# Shaping a nanobody against a DUF4325 protein

The surface this nanobody covers is mostly helical, with hydrophobic side chains lying among charged ones. It belongs to a DUF4325 domain-containing protein from Pseudomonadota. Every structure here is a computed model, and designs are judged by prediction rather than by measured binding.

Target sequence: MVVKVMDHVRTASSYEDGDVIFRLILPPVMEGQRVEVDFTGITSVPSAFVNAAFVRLLEQVSLERAREVLTFVQSTRQINELIRSRFEFVEQEKKRLAGV

Starting nanobody: QVQLVESGGGLVQAGGSLRLSCAASGSISGLNIPGWYRQAPGKERELVAAIFGRDDTNYADSVKGRFTISRDNAKNTVYLQMNSLKPEDTAVYYCNFHVFDLRSPDGGVLEYWGKGTPVTVSS

Numbering runs sequentially along each chain, not by an antibody scheme. Changed residues always belong to the binder, and the residues they touch belong to the target.

## 1. R54N/R103F

R54 in CDR2 grazes Q60, while R103 in CDR3 rests on Y15 and forms a salt bridge with E16. Predicted affinity is far lower than for the starting design. N54 still grazes Q60 and F103 keeps Y15, but a neutral ring cannot pair with E16, a likely cost.

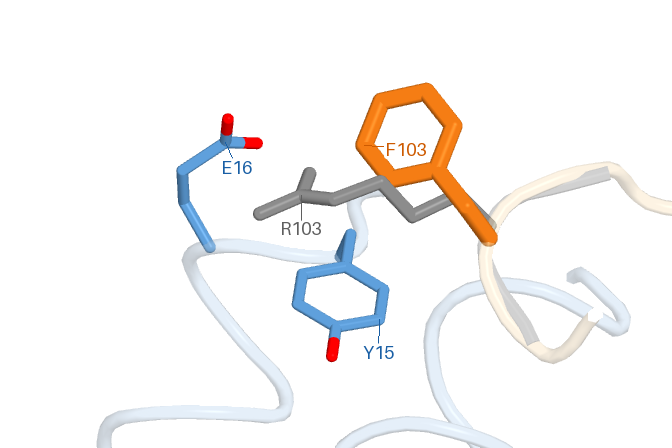
R103F beside target Y15 and E16, with the old side chain gray, the new one orange and target residues blue. Here and below, any dashes link polar atoms that lie close in one sampled model; the description keeps to bonds found in a majority of the models.

## 2. F100K/D106Q

In CDR3, F100 lies against F89, V90 and E93 on the target's last helix, and D106 has no stable partner. The pair gives much lower predicted affinity. No reliable binding arrangement emerges, though a charged lysine plausibly suits this largely hydrophobic patch poorly.

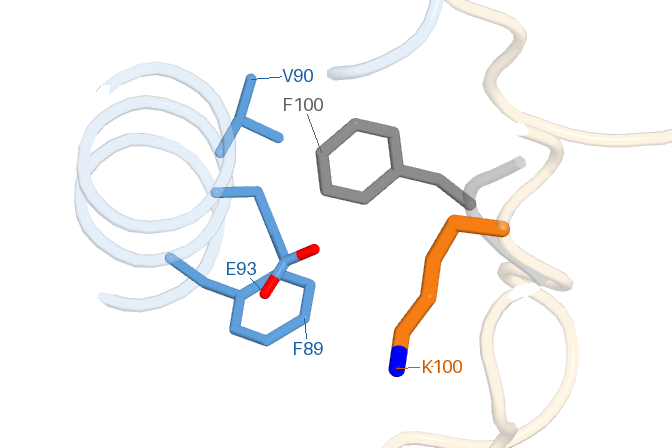
F100K with target F89, V90 and E93.

## 3. R103G/G108E

R103 holds Y15 and E16, and G108, also in CDR3, skims F89. Predicted affinity ends up far lower. G103 hardly reaches Y15 and E108 finds no lasting contact, so the missing salt bridge is again a suspect.

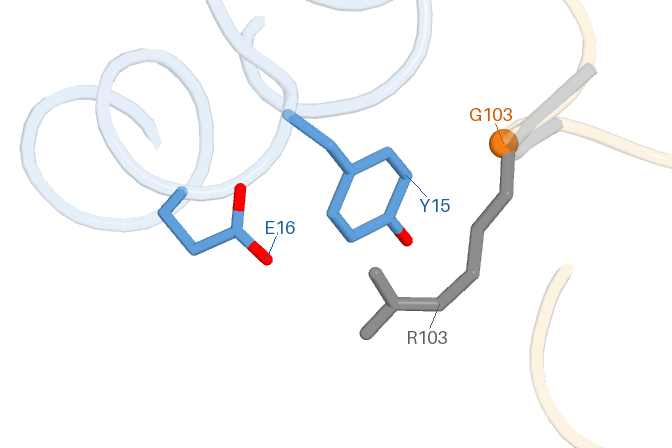
R103G near target Y15 and E16.

## 4. N58Q/F100Y/R103N

N58 in CDR2 touches A98 and hydrogen-bonds to its backbone. F100 covers the F89 patch, and R103 pairs with E16. With all three replaced, predicted affinity is much lower. The modelled complex is too uncertain to show which change matters.

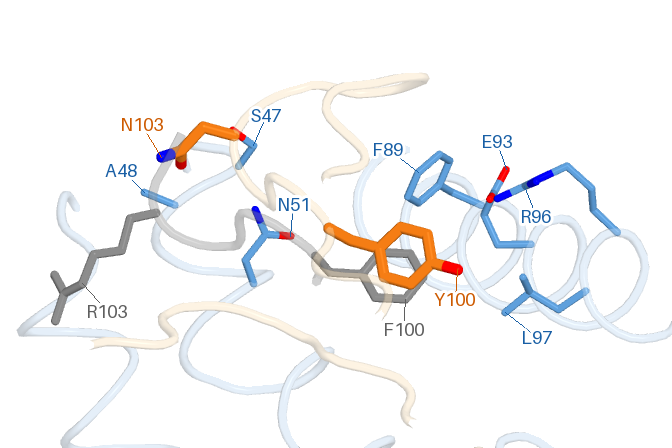
F100Y and R103N among target S47, N51, F89, E93 and their neighbors.

## 5. N58L/F100T

These changes replace the amide bonded to A98 and the ring lying on F89, V90 and E93. Predicted affinity is again far lower. No dependable model results, but leucine's side chain cannot hydrogen-bond, and threonine offers much less surface than phenylalanine.

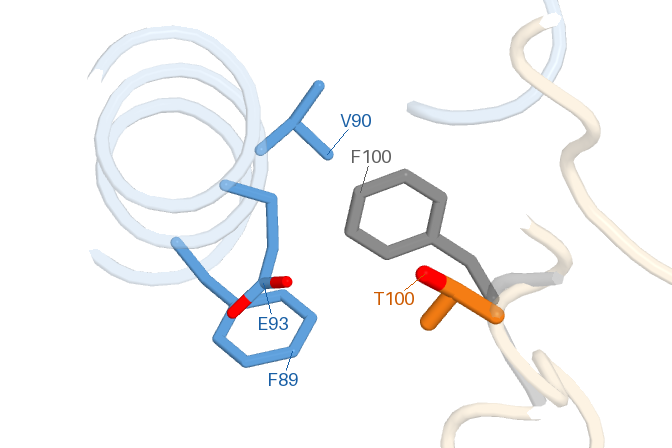
F100T facing target F89, V90 and E93.

## 6. G30R/F100I/D106I

G30 in CDR1 brushes E59, F100 sits on the last helix, and D106 is unengaged. The result is a far lower predicted affinity. R30 leans on E59 and I106 grazes R86, while I100 keeps F89 and V90 but loses E93. Hydrophobicity may not substitute for a ring's breadth.

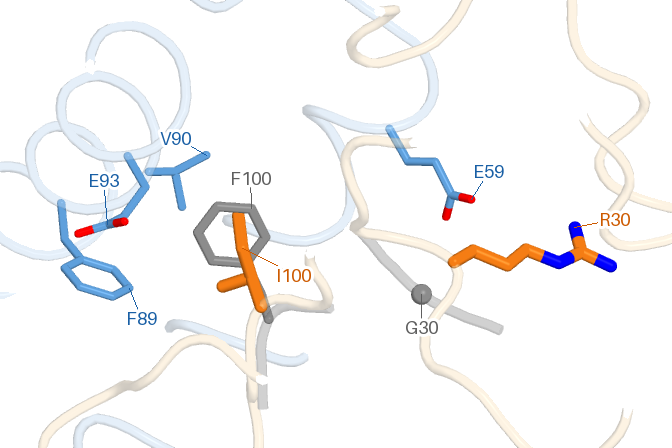
F100I and G30R with target E59, F89, V90 and E93.

## 7. L31F/L102V

L31 in CDR1 contacts L58, E59 and V90, with a backbone hydrogen bond to E59. L102 in CDR3 contacts N51, V55 and R56, with a backbone bond to N51. Predicted affinity is lower. Both bonds disappear, and V102 trades V55 for Y15. Leucine's shape may position these loops better.

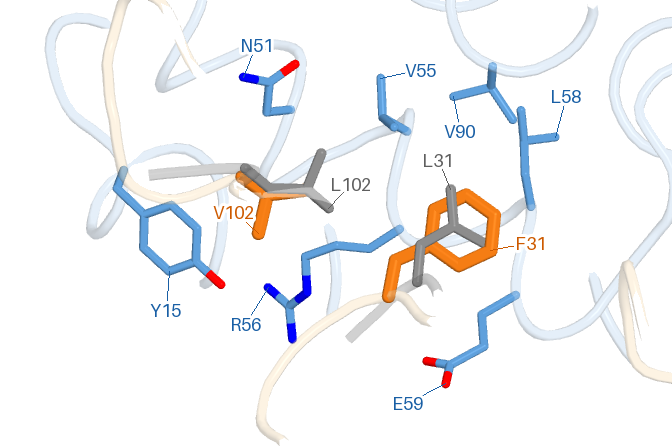
L31F and L102V with target residues including N51, V55, L58 and E59.

## 8. G30T/H98R

G30 scarcely meets E59, and H98 in CDR3 lies against L97. Predicted affinity is higher, making this the best design so far. T30 hydrogen-bonds to E59, and the binder's framework L47 reaches L97. R98 keeps L97 but approaches the like-charged target R96, a possible penalty that the new contacts may outweigh.

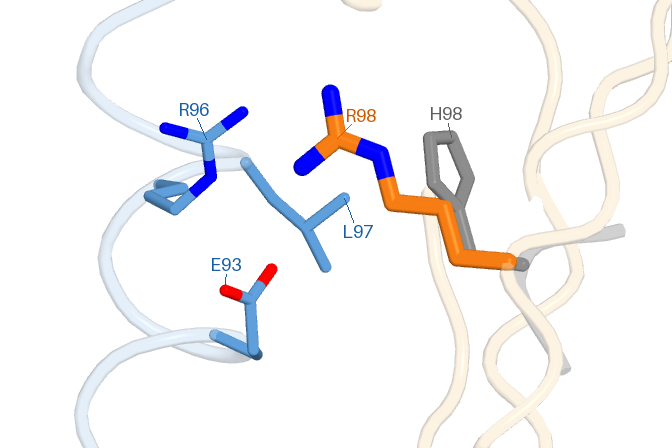
H98R beside target E93, R96 and L97.

## 9. T30S/D56Y/R103W

T30 bonds to E59, D56 in CDR2 forms a salt bridge with K94, and R103 forms one with E16. Against design 8, predicted affinity is far lower. Y56 and W103 still touch K94 and Y15, respectively, but both bridges and the E59 bond vanish. Aromatic bulk seems a poor replacement for charge pairing.

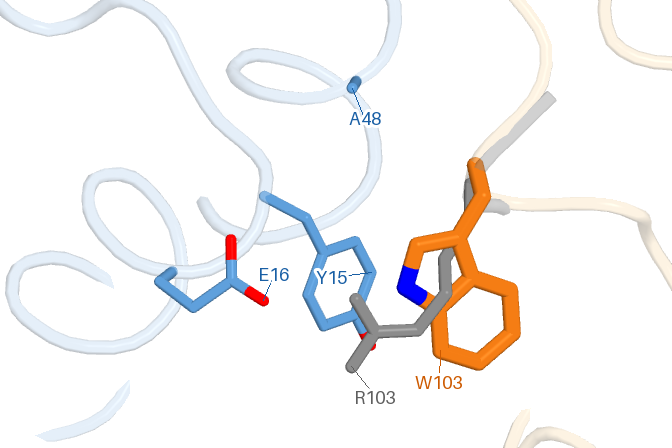
R103W with target Y15, E16 and A48.

## 10. L31H/G53T

L31 touches L58 and E59, which G53 in CDR2 only skims. This design has lower predicted affinity than design 8. H31 hydrogen-bonds to E59 but exchanges L58 for V55, and T53 presses on E59. The binder's T30 loses its own bond there, perhaps through crowding.

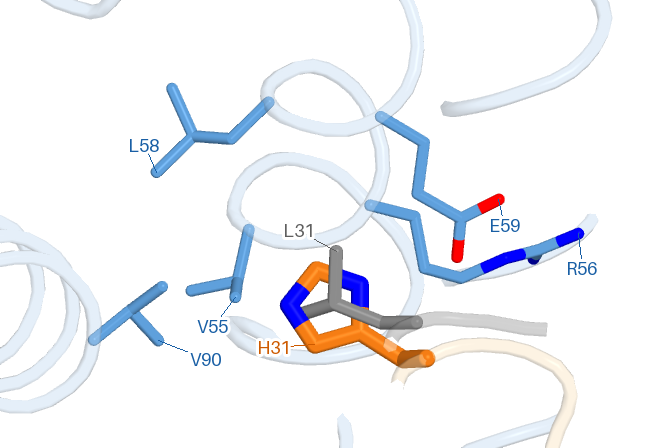
L31H amid target V55, R56, L58, E59 and V90.

## 11. G107L/G108P/V109I

Along CDR3, G107 makes a backbone hydrogen bond to R86, G108 grazes F89, and V109 touches F89 and E93. Predicted affinity comes out higher, and this becomes the best design so far. L107 gives up the bond but nestles against N51 and F89, while I109 contacts E93 and L97. Added hydrophobic contact probably helps, and P108, which has no steady partner, may stiffen the loop.

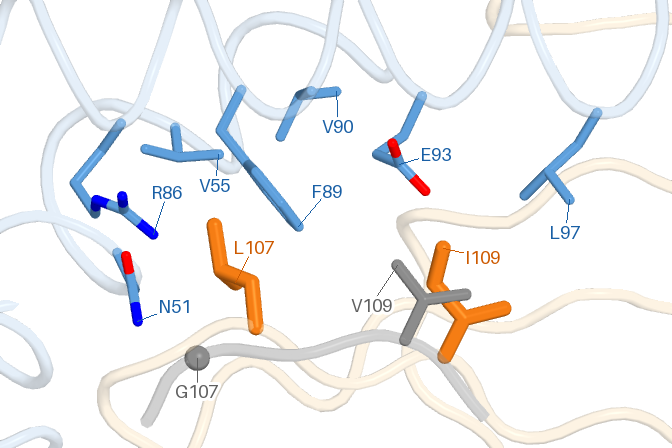
G107L and V109I with target residues including N51, F89, E93 and L97.

## 12. F52M/S104I/L107T

F52 in CDR2 spans L58, V90, K94 and V100. S104 in CDR3 makes a backbone hydrogen bond to N51, and L107 covers N51 and F89. Predicted affinity is much lower than for design 11. M52 leaves L58 and V90, and I104 loses the N51 bond. New hydrogen bonds from M52 to K94 and from T107 to N51 and R86 apparently cannot compensate.

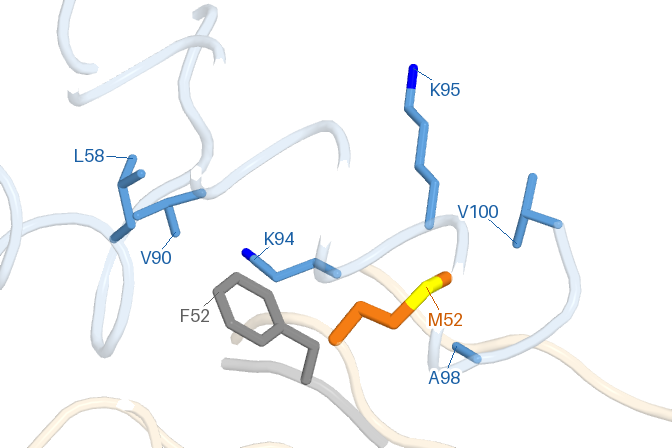
F52M near target L58, V90, K94, A98 and V100.

## 13. T30S/L31F/D56G

T30 bonds to E59, L31 touches L58, E59 and V90, and D56 pairs with K94 beside V100. Together the changes leave predicted affinity far lower. S30 barely reaches E59, F31 swaps V90 for V55, and G56 loses both partners. The binder's N58 also drops its A98 bond, so the cost is probably shared.

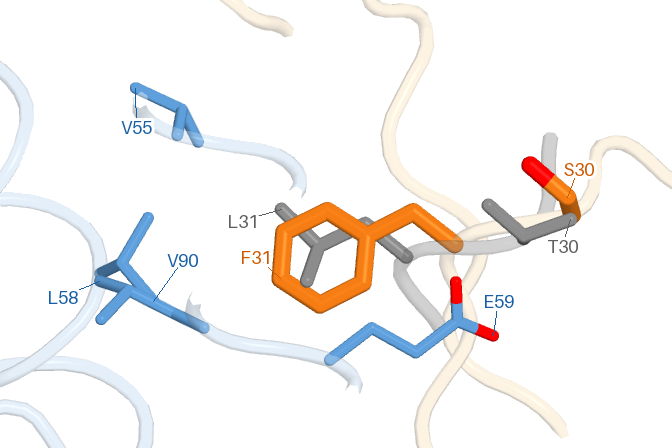
L31F and T30S with target V55, L58, E59 and V90.

## 14. T30G/P34M/R98H

T30 bonds to E59, P34 in CDR1 has no regular target contact, and R98 rests on L97. Predicted affinity is higher than for design 11, so this is now the best design so far. G30 gives up the bond and H98 keeps L97, undoing both changes from design 8. M34 has no steady partner, but neighboring I33 gains the target's L97 and V100. The loop may settle differently without proline, though the contacts do not establish a cause.

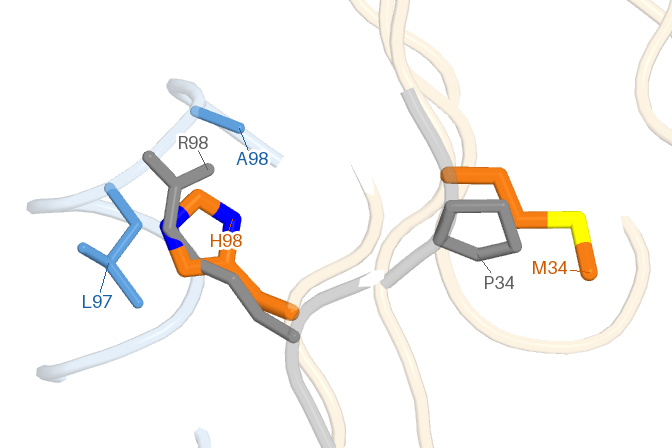
R98H and P34M with target L97 and A98.

## 15. N58H/F100Y/L107V

N58 bonds to the A98 backbone, F100 covers F89, V90 and E93, and L107 touches N51, R86 and F89. Relative to design 14, predicted affinity is far lower. H58 loses the bond, Y100 hydrogen-bonds to E93 but leaves V90, and V107 retains only F89. Thinner hydrophobic contact may contribute.

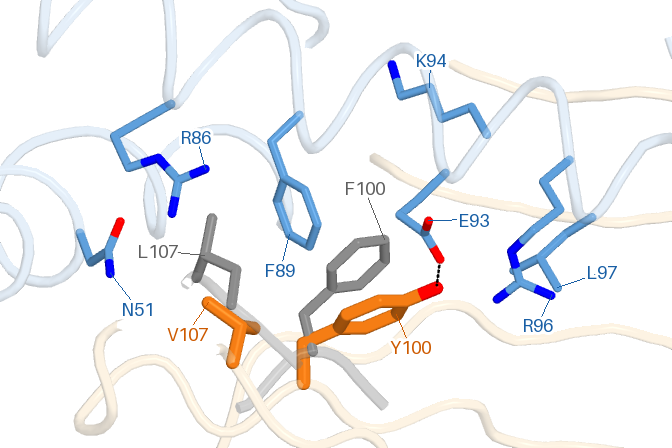
F100Y and L107V with target residues including N51, R86, F89 and E93.

## 16. F52Y/R103Y

F52 lies across L58, V90, K94 and V100, while R103 engages Y15 and E16. The two tyrosines give lower predicted affinity. Y52 loses L58 and V90, and Y103 keeps Y15 without the salt bridge. Either loss could be responsible.

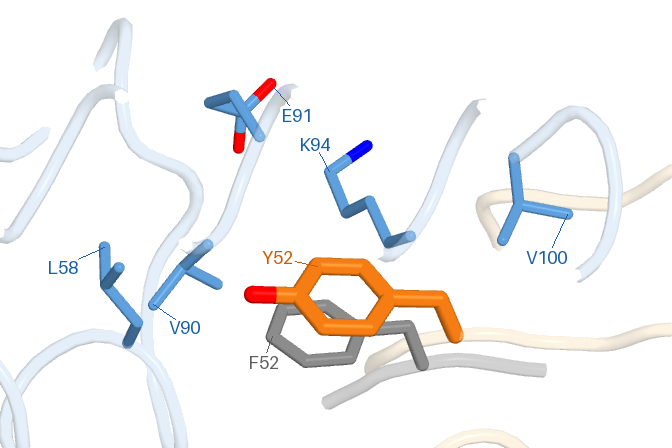
F52Y among target L58, V90, E91, K94 and V100.

## 17. F52Y/D56I/H98I

F52 reaches from L58 and V90 to K94 and V100, D56 pairs with K94, and H98 touches L97. Predicted affinity is lower than for design 14. Y52 bonds to the L58 backbone but again leaves V90. I98 keeps L97, whereas I56 touches only V100, probably sacrificing a useful charge pair.

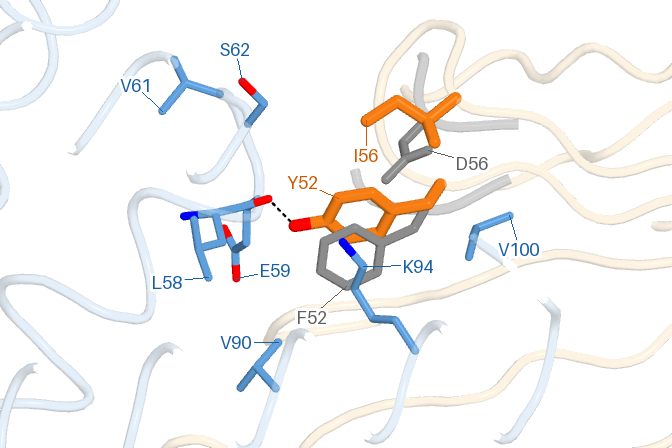
F52Y and D56I with target residues including L58, V90, K94 and V100.

## What this target wants

Design 14 is the best overall, with far higher predicted affinity than the start. It carries P34M/G107L/G108P/V109I.

Final sequence: QVQLVESGGGLVQAGGSLRLSCAASGSISGLNIMGWYRQAPGKERELVAAIFGRDDTNYADSVKGRFTISRDNAKNTVYLQMNSLKPEDTAVYYCNFHVFDLRSPDLPILEYWGKGTPVTVSS

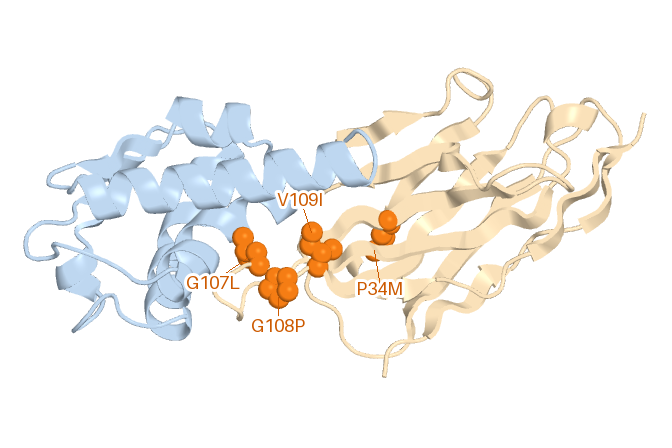
The final complex, with the target pale blue, the binder pale orange and side chains that differ from the start as orange spheres.

The predictions favor broad hydrophobic coverage of the target's helices. The binder's F100 and F52 both reach the target's V90, and every design replacing either scores lower in predicted affinity, even with tyrosine. Leucines at binder positions 31, 102 and 107 cover the target's L58, V55 and F89, respectively, while isoleucines at 33 and 109 meet its L97.

Around this core, the models favor binder R103 opposite E16, D56 opposite K94, and the N58 amide at the A98 backbone. Binder positions 30 and 98 appear more tolerant. Changes always come in groups here, so individual roles remain inferences. Taken together, the predictions argue against neutralizing the salt bridges, shrinking the hydrophobic side chains, or trading their contacts for extra hydrogen bonds.